The binder covered a mostly helical surface of a DinB family protein from Bacteroidota, where nonpolar side chains lay among charged ones. It was a 75-residue minibinder that met this surface mainly with its β-strands. All structures and binding effects described here were predicted by computer, and none was measured.

Target sequence: MKPLTTEYPAYYTPYVSLVENNSLEPTLELQVRALDELFSQVNEEKANSSYAEGKWSMKEVLGHILDGERIFSYRALCIARGESQALPGFDENEYVTNASFNHQSIDDLLLQLMYTRKSTLLLLRSLSEADLSKAGTANGKSVTVNAIFWIIAGHAQHHLNVLNTRYLTNSGSIAQV

Starting binder: MDITITREITEEEAEKLIEFAKREGMEFFLFEDANGNTFLFYILDKPDYRLKISIVREGDKITARIAYRPKEGRR

Structure prediction before any mutation:
Amino acid sequence: MKPLTTEYPAYYTPYVSLVENNSLEPTLELQVRALDELFSQVNEEKANSSYAEGKWSMKEVLGHILDGERIFSYRALCIARGESQALPGFDENEYVTNASFNHQSIDDLLLQLMYTRKSTLLLLRSLSEADLSKAGTANGKSVTVNAIFWIIAGHAQHHLNVLNTRYLTNSGSIAQV
Amino acid sequence: MDITITREITEEEAEKLIEFAKREGMEFFLFEDANGNTFLFYILDKPDYRLKISIVREGDKITARIAYRPKEGRR
């Protein structure tokens, strides 16, 4: 069920709004194919490049999706299991800088996506409605387990849209959201 | 040398490709969208190369992509 705005920090509203109502699991499934097809259009040189100075490369965007999903899934797991401790935030720019994603192949990153997303889907399917309703503290803010999965989907969708509209300039048929 | 082949295939060809992938013990992932379209992905990861086979089904249309990627200088 789409989370209420009280279930997540307002910062995530643009991400959650990108996922259509009643479409969480189908969106999570479709995004794997969408990213695989997107990266099939580019070679390693293009994937190592950006659209402007100071912006991440295409590989760095994909790696950031992976980092975010792994961290958000950890938060979902912890809160679902009753974790009462506040969970830390992370510095996404520092992580991208330290990860050296451009040194990995497109295929290596896509393989990680397939394992990570399948793990996310299996975790989601293992949780009861009671688990999904649990709230915890992450990065100093309250969030429910349910909302975290919508944030995973919305965050990935946001970056998918960025890749299509900013990095693949001839993708003009795709409307911005 | 990287090799990528993408083409529309028949159901019989898809079945043979899946049988090959299973016989080789390739790891697989299956994803399905809301319309019942499927994306099936097989991977064989060896020290000196990787083979990736994807099969996308959209209604009656089946598209296969086969990618062979040698691993440079890592042995």

Each design made swaps in the working design, meaning the best binder up to that point.

Design 1 made the swap A34W at a loop alanine that touched target P26. The variant was predicted to bind about as well as the working design and was not kept. Tryptophan still touched only P26, so its extra bulk apparently found no use.

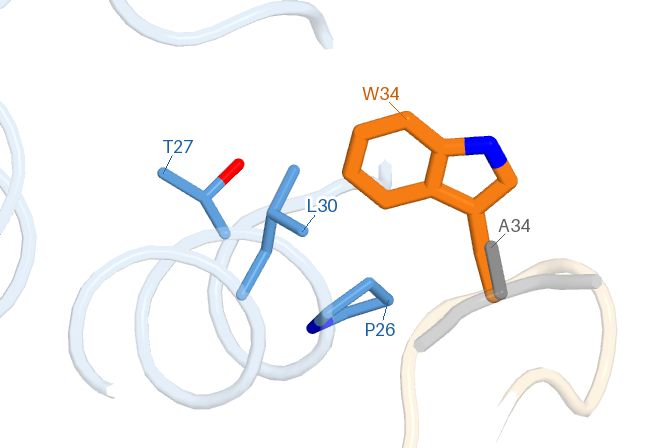
A34W near target P26, T27 and L30, with the old side chain gray, the new one orange and target residues blue. The close-ups each come from a single predicted structure, whose polar contacts are dashed; the description keeps to bonds found in a majority of the models.

Design 2 combined F41M and R50E. F41 had rested on target M114, and R50 had formed a salt bridge with target D108. Weaker binding was expected, and both swaps were dropped. No reliable pose emerged. Glutamate may have been repelled by D108, though this design could not separate the two swaps.

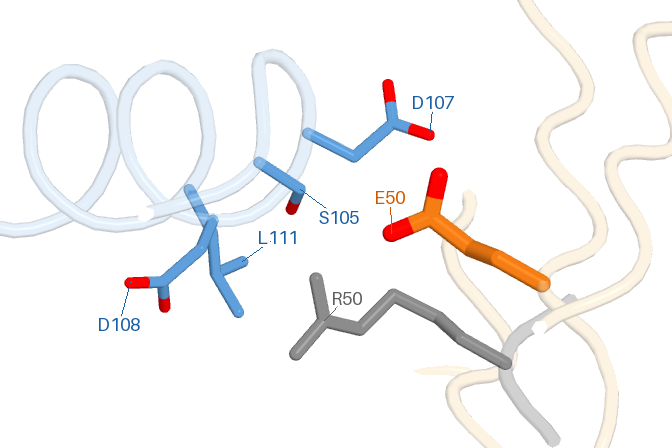
R50E near target S105, D107, D108 and L111.

Design 3 made F31W, L40D, R50M and E72P. F31 had contacted target E29, V32, K118 and L121, R50 had paired with target D108, and the others lacked stable contacts. The computed call was better, and all four were carried forward. W31 additionally reached target M114 and R117, M50 lay against target D107 and L111, and D40 and P72 found no lasting partners. Broader packing may have helped, but no single swap could be credited.

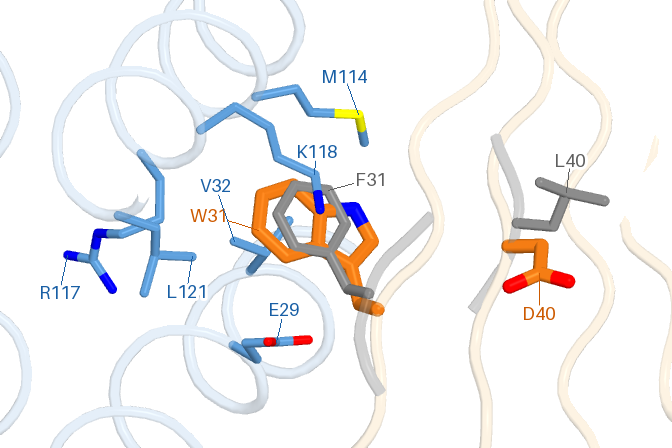
F31W and L40D, with target E29, V32, M114, R117, K118 and L121.

Design 4 tried F41M alone, where phenylalanine now touched target D36 and M114. Judged against the working design, it improved predicted binding and was kept. M41 retained only M114, while binder F39 shifted from target E29 and L30 to D36. A flexible nonpolar side chain may have let the surfaces settle together better.

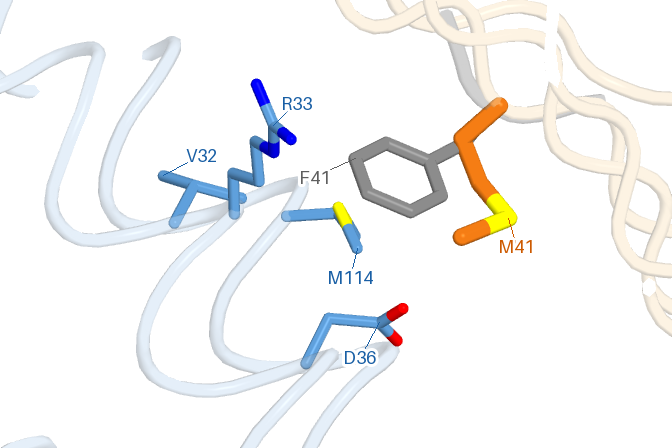
F41M near target V32, R33, D36 and M114.

Design 5 made M50E, replacing the methionine against target D107 and L111. The variant was predicted to lose a great deal of affinity and was discarded. It had no dependable pose. A carboxylate probably suited neither the leucine nor the acidic target pair D107 and D108.

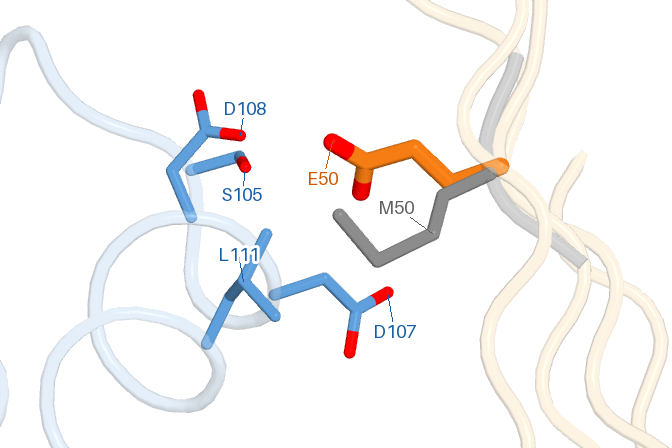
M50E laid onto the earlier design's pose, near target S105, D107, D108 and L111.

Design 6 paired D33E with K71T. D33 had touched target L30, and K71 had grazed target D108. The variant was predicted to bind less avidly and was set aside. E33 gained a salt bridge to target R33, but T71 had no stable contact, and binder I43, D45 and M50 all left target L111. That lost packing may have outweighed the new bridge.

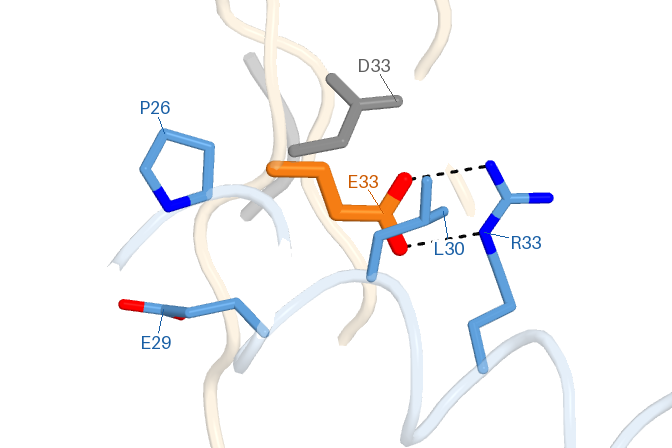
D33E near target P26, E29, L30 and R33.

Design 7 made E32K at a residue whose backbone hydrogen-bonded to target E29. Tighter binding was expected, and the swap joined the working design. The backbone bond persisted, while binder E27 gained a hydrogen bond to target Y115 and binder K71 a salt bridge to target D108. Replacing a negative charge near E29 plausibly eased repulsion.

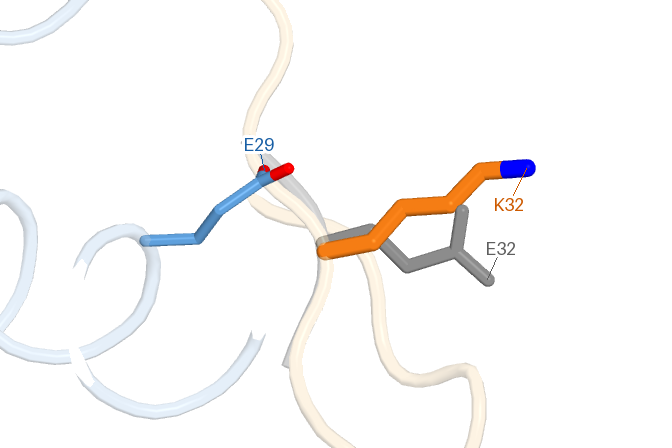
E32K beside target E29.

Design 8 combined F29Y and F39Y. Binder F29 had lain on target L111, M114 and Y115, and binder F39 on target R33 and D36. The computed call was far worse, and neither was kept. The pose was too uncertain to give contacts. Burying a hydroxyl in the nonpolar patch under F29 could have been costly, but either tyrosine might have been responsible.

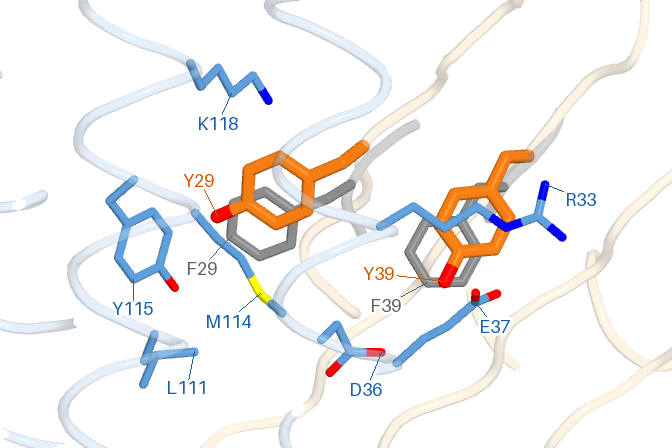
F29Y and F39Y, with target R33, D36, L111, M114 and Y115.

Design 9 made M41K, where methionine touched target D36 and M114. Judged against the working design, it greatly diminished predicted binding, so methionine stayed. K41 still touched M114 and bridged to D36, but binder K52 lost its own bridge to D36. The new lysine probably competed for that partner while putting a charge in a partly nonpolar site.

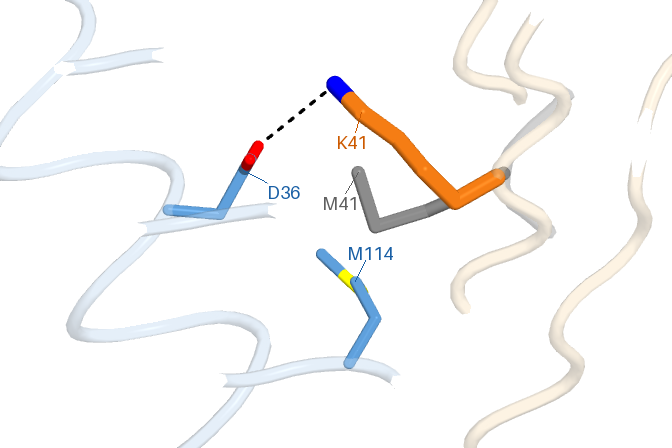
M41K near target D36 and M114.

Design 10 made L30S at a binder residue whose backbone hydrogen-bonded to target K118. The variant was predicted to gain affinity and became the working design. Serine kept that bond, while binder W31 regained target L121 and binder D33 regained target L30. The benefit seemed indirect, perhaps from a small adjustment of the strand.

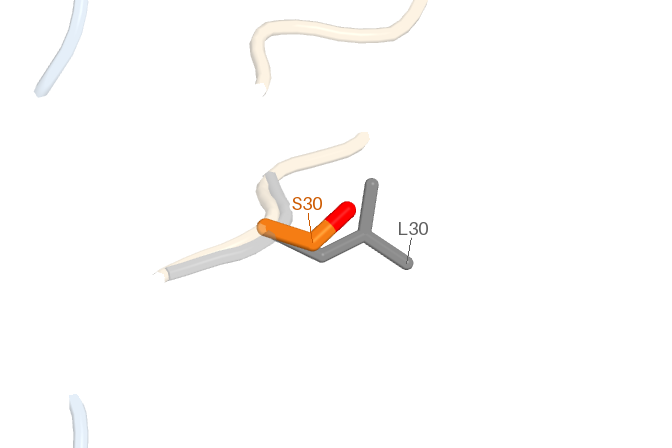
L30S, with no target residue close enough to draw.

Design 11 made E27F, S30T, A34G and K71R. The old residues had contacted target Y115, K118, P26 and D108, respectively. The variant was predicted to bind far less avidly and was dropped. The same partners remained, although G34 only brushed P26 and binder F29 lost target K118. These small changes did not explain so large a loss.

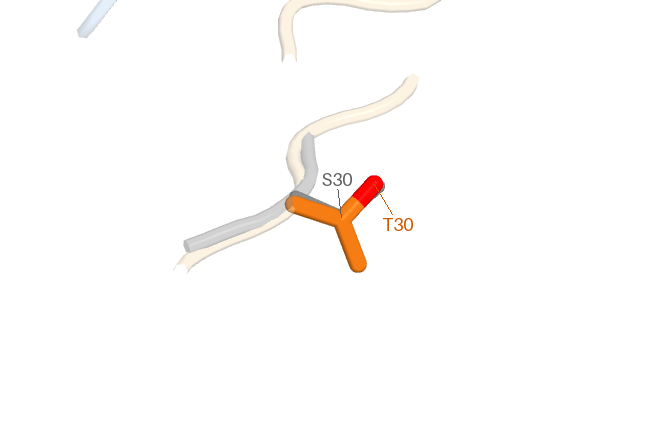
S30T, with no target residue within drawing range.

Design 12 combined E58P and R69K, at residues that had formed salt bridges with target R33 and D107, respectively. Weaker binding was expected, and the working design stood. P58 lost its bridge, while K69 kept its own but lacked arginine's packing against D107. Either loss could have mattered, and proline also tends to disrupt strands.

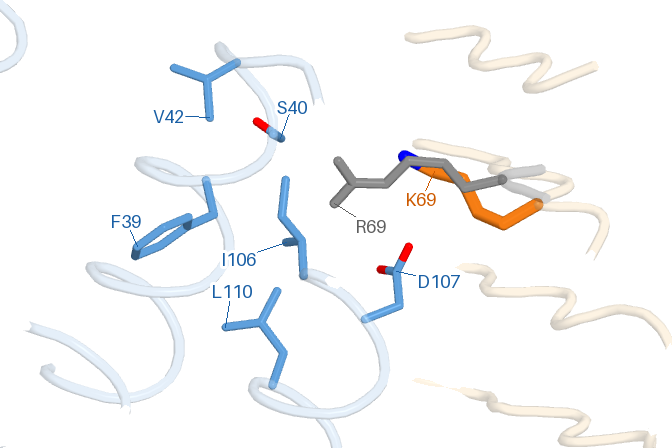
R69K near target F39, S40, V42, I106, D107 and L110.

Design 13 paired F29V with A34W. F29 had covered target L111, M114, Y115 and K118, and A34 had touched target P26. The computed call was far worse, and the pair was rejected. No trustworthy pose was found. Since A34W alone had earlier made little difference, the likelier cause was valine being too small to cover the ring's patch.

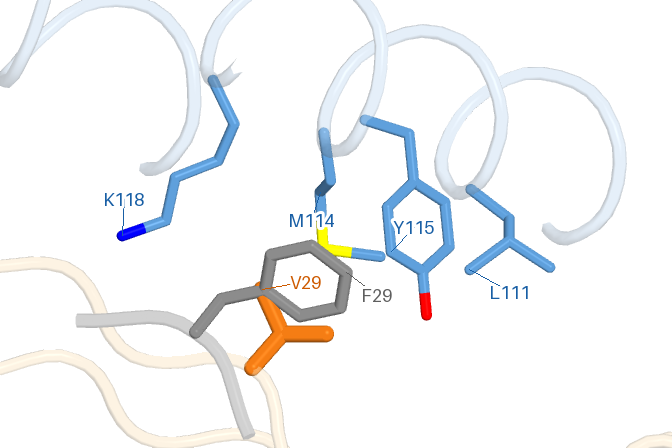
F29V near target L111, M114, Y115 and K118.

Design 14 made D2N, W31F, I43V and M50R. D2 had no regular partner, W31 sat in the target site around V32 and K118, I43 touched target L111, and M50 touched target D107 and L111. Judged against the working design, the set diminished predicted binding and was not adopted. N2 stayed unengaged, F31 lost target R117, and V43 kept L111. R50 traded its packing for a bridge to target D108, and binder D45 also left L111. Thinner coverage of that leucine was one possible cause.

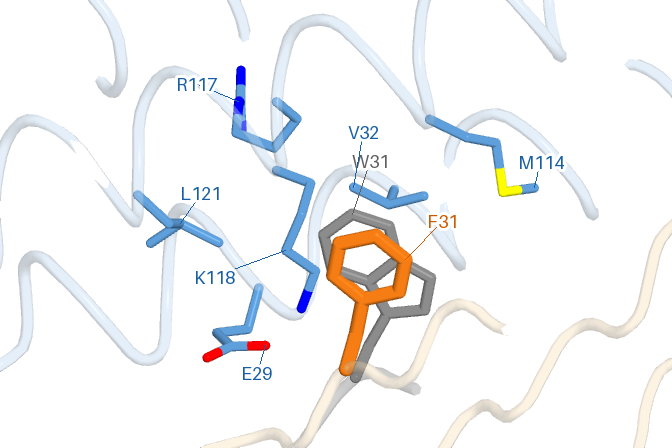
W31F among target E29, V32, M114, R117, K118 and L121.

Design 15 tried W31F alone, where tryptophan touched target E29, V32, M114, R117, K118 and L121. The variant was predicted to keep about the same affinity, and W31 stayed. Phenylalanine reached all of these but R117. Either ring apparently sufficed, which pointed to the other swaps for the loss in design 14.

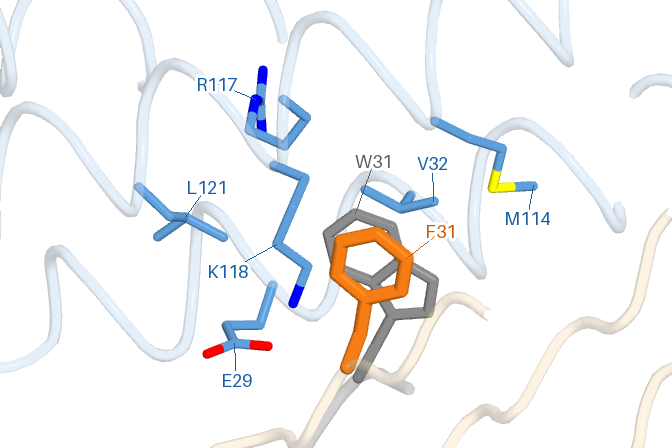
W31F with target E29, V32, M114, R117, K118 and L121.

Design 16 combined K52R and R65F. K52 had bridged to target D36 and D107, while R65 had bridged to D36 and touched target S40. The variant was predicted to bind much less avidly and was discarded. R52 kept both bridges and hydrogen-bonded to S40, whereas F65 kept only the S40 contact. Losing a positive charge beside D36 was a plausible cause, though neither swap was tested alone.

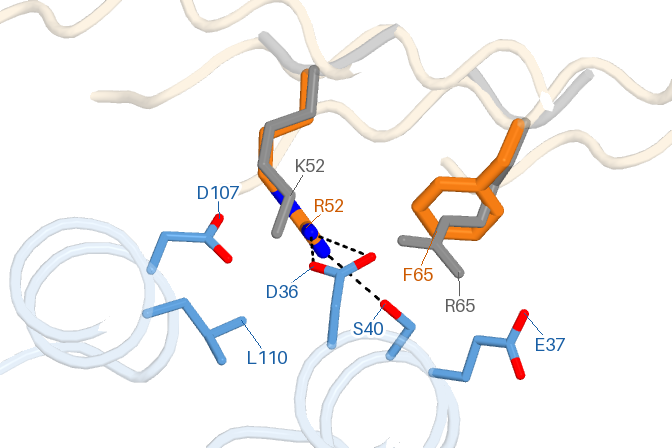
K52R and R65F near target D36, E37, S40, D107 and L110.

Design 17 made T4I and S54A at two strand positions without lasting target contacts. Tighter binding was expected, and both were kept. I4 just grazed target S40, and A54 still had no stable partner. Binder R69 gained a hydrogen bond to the backbone of target F39, while binder I43 left target L111. The contacts offered no clear explanation.

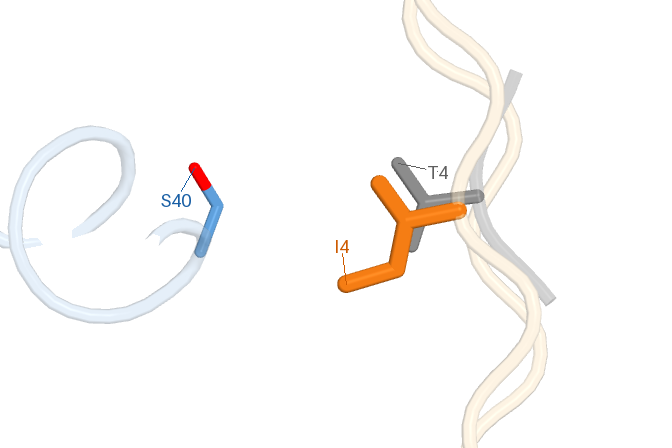
T4I near target S40.

Design 17 was the best overall, with a confidently modelled interface and far better predicted binding than the starting binder. It carried T4I, L30S, F31W, E32K, L40D, F41M, R50M, S54A and E72P.

Final binder: MDIIITREITEEEAEKLIEFAKREGMEFFSWKDANGNTFDMYILDKPDYMLKIAIVREGDKITARIAYRPKPGRR

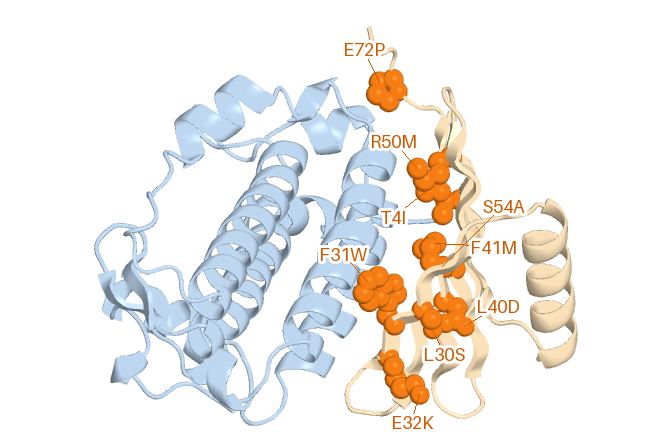
The final complex, with the target pale blue, the binder pale orange and side chains that differ from the start as orange spheres.

The predictions favored a nonpolar center on the binder: phenylalanine at 29 over target L111, M114 and Y115, tryptophan or phenylalanine at 31, methionine at 41 against target M114, and probably methionine at 50 against target L111. Binder positions 30 and 32 held target K118 and E29 through backbone hydrogen bonds, with serine and lysine the preferred side chains. Around this center the favored designs matched the target's charges, with binder K52, R65, R69 and K71 facing the acidic group of target D36, D107 and D108, and binder E58 facing target R33.

The clearest things to avoid, by prediction, were glutamate at binder position 50 and lysine at 41. Designs that altered binder F29 or removed the charge at 58 or 65 also fared worse, though always alongside other swaps. A new salt bridge did not improve predicted binding when existing packing or another bridge was lost with it.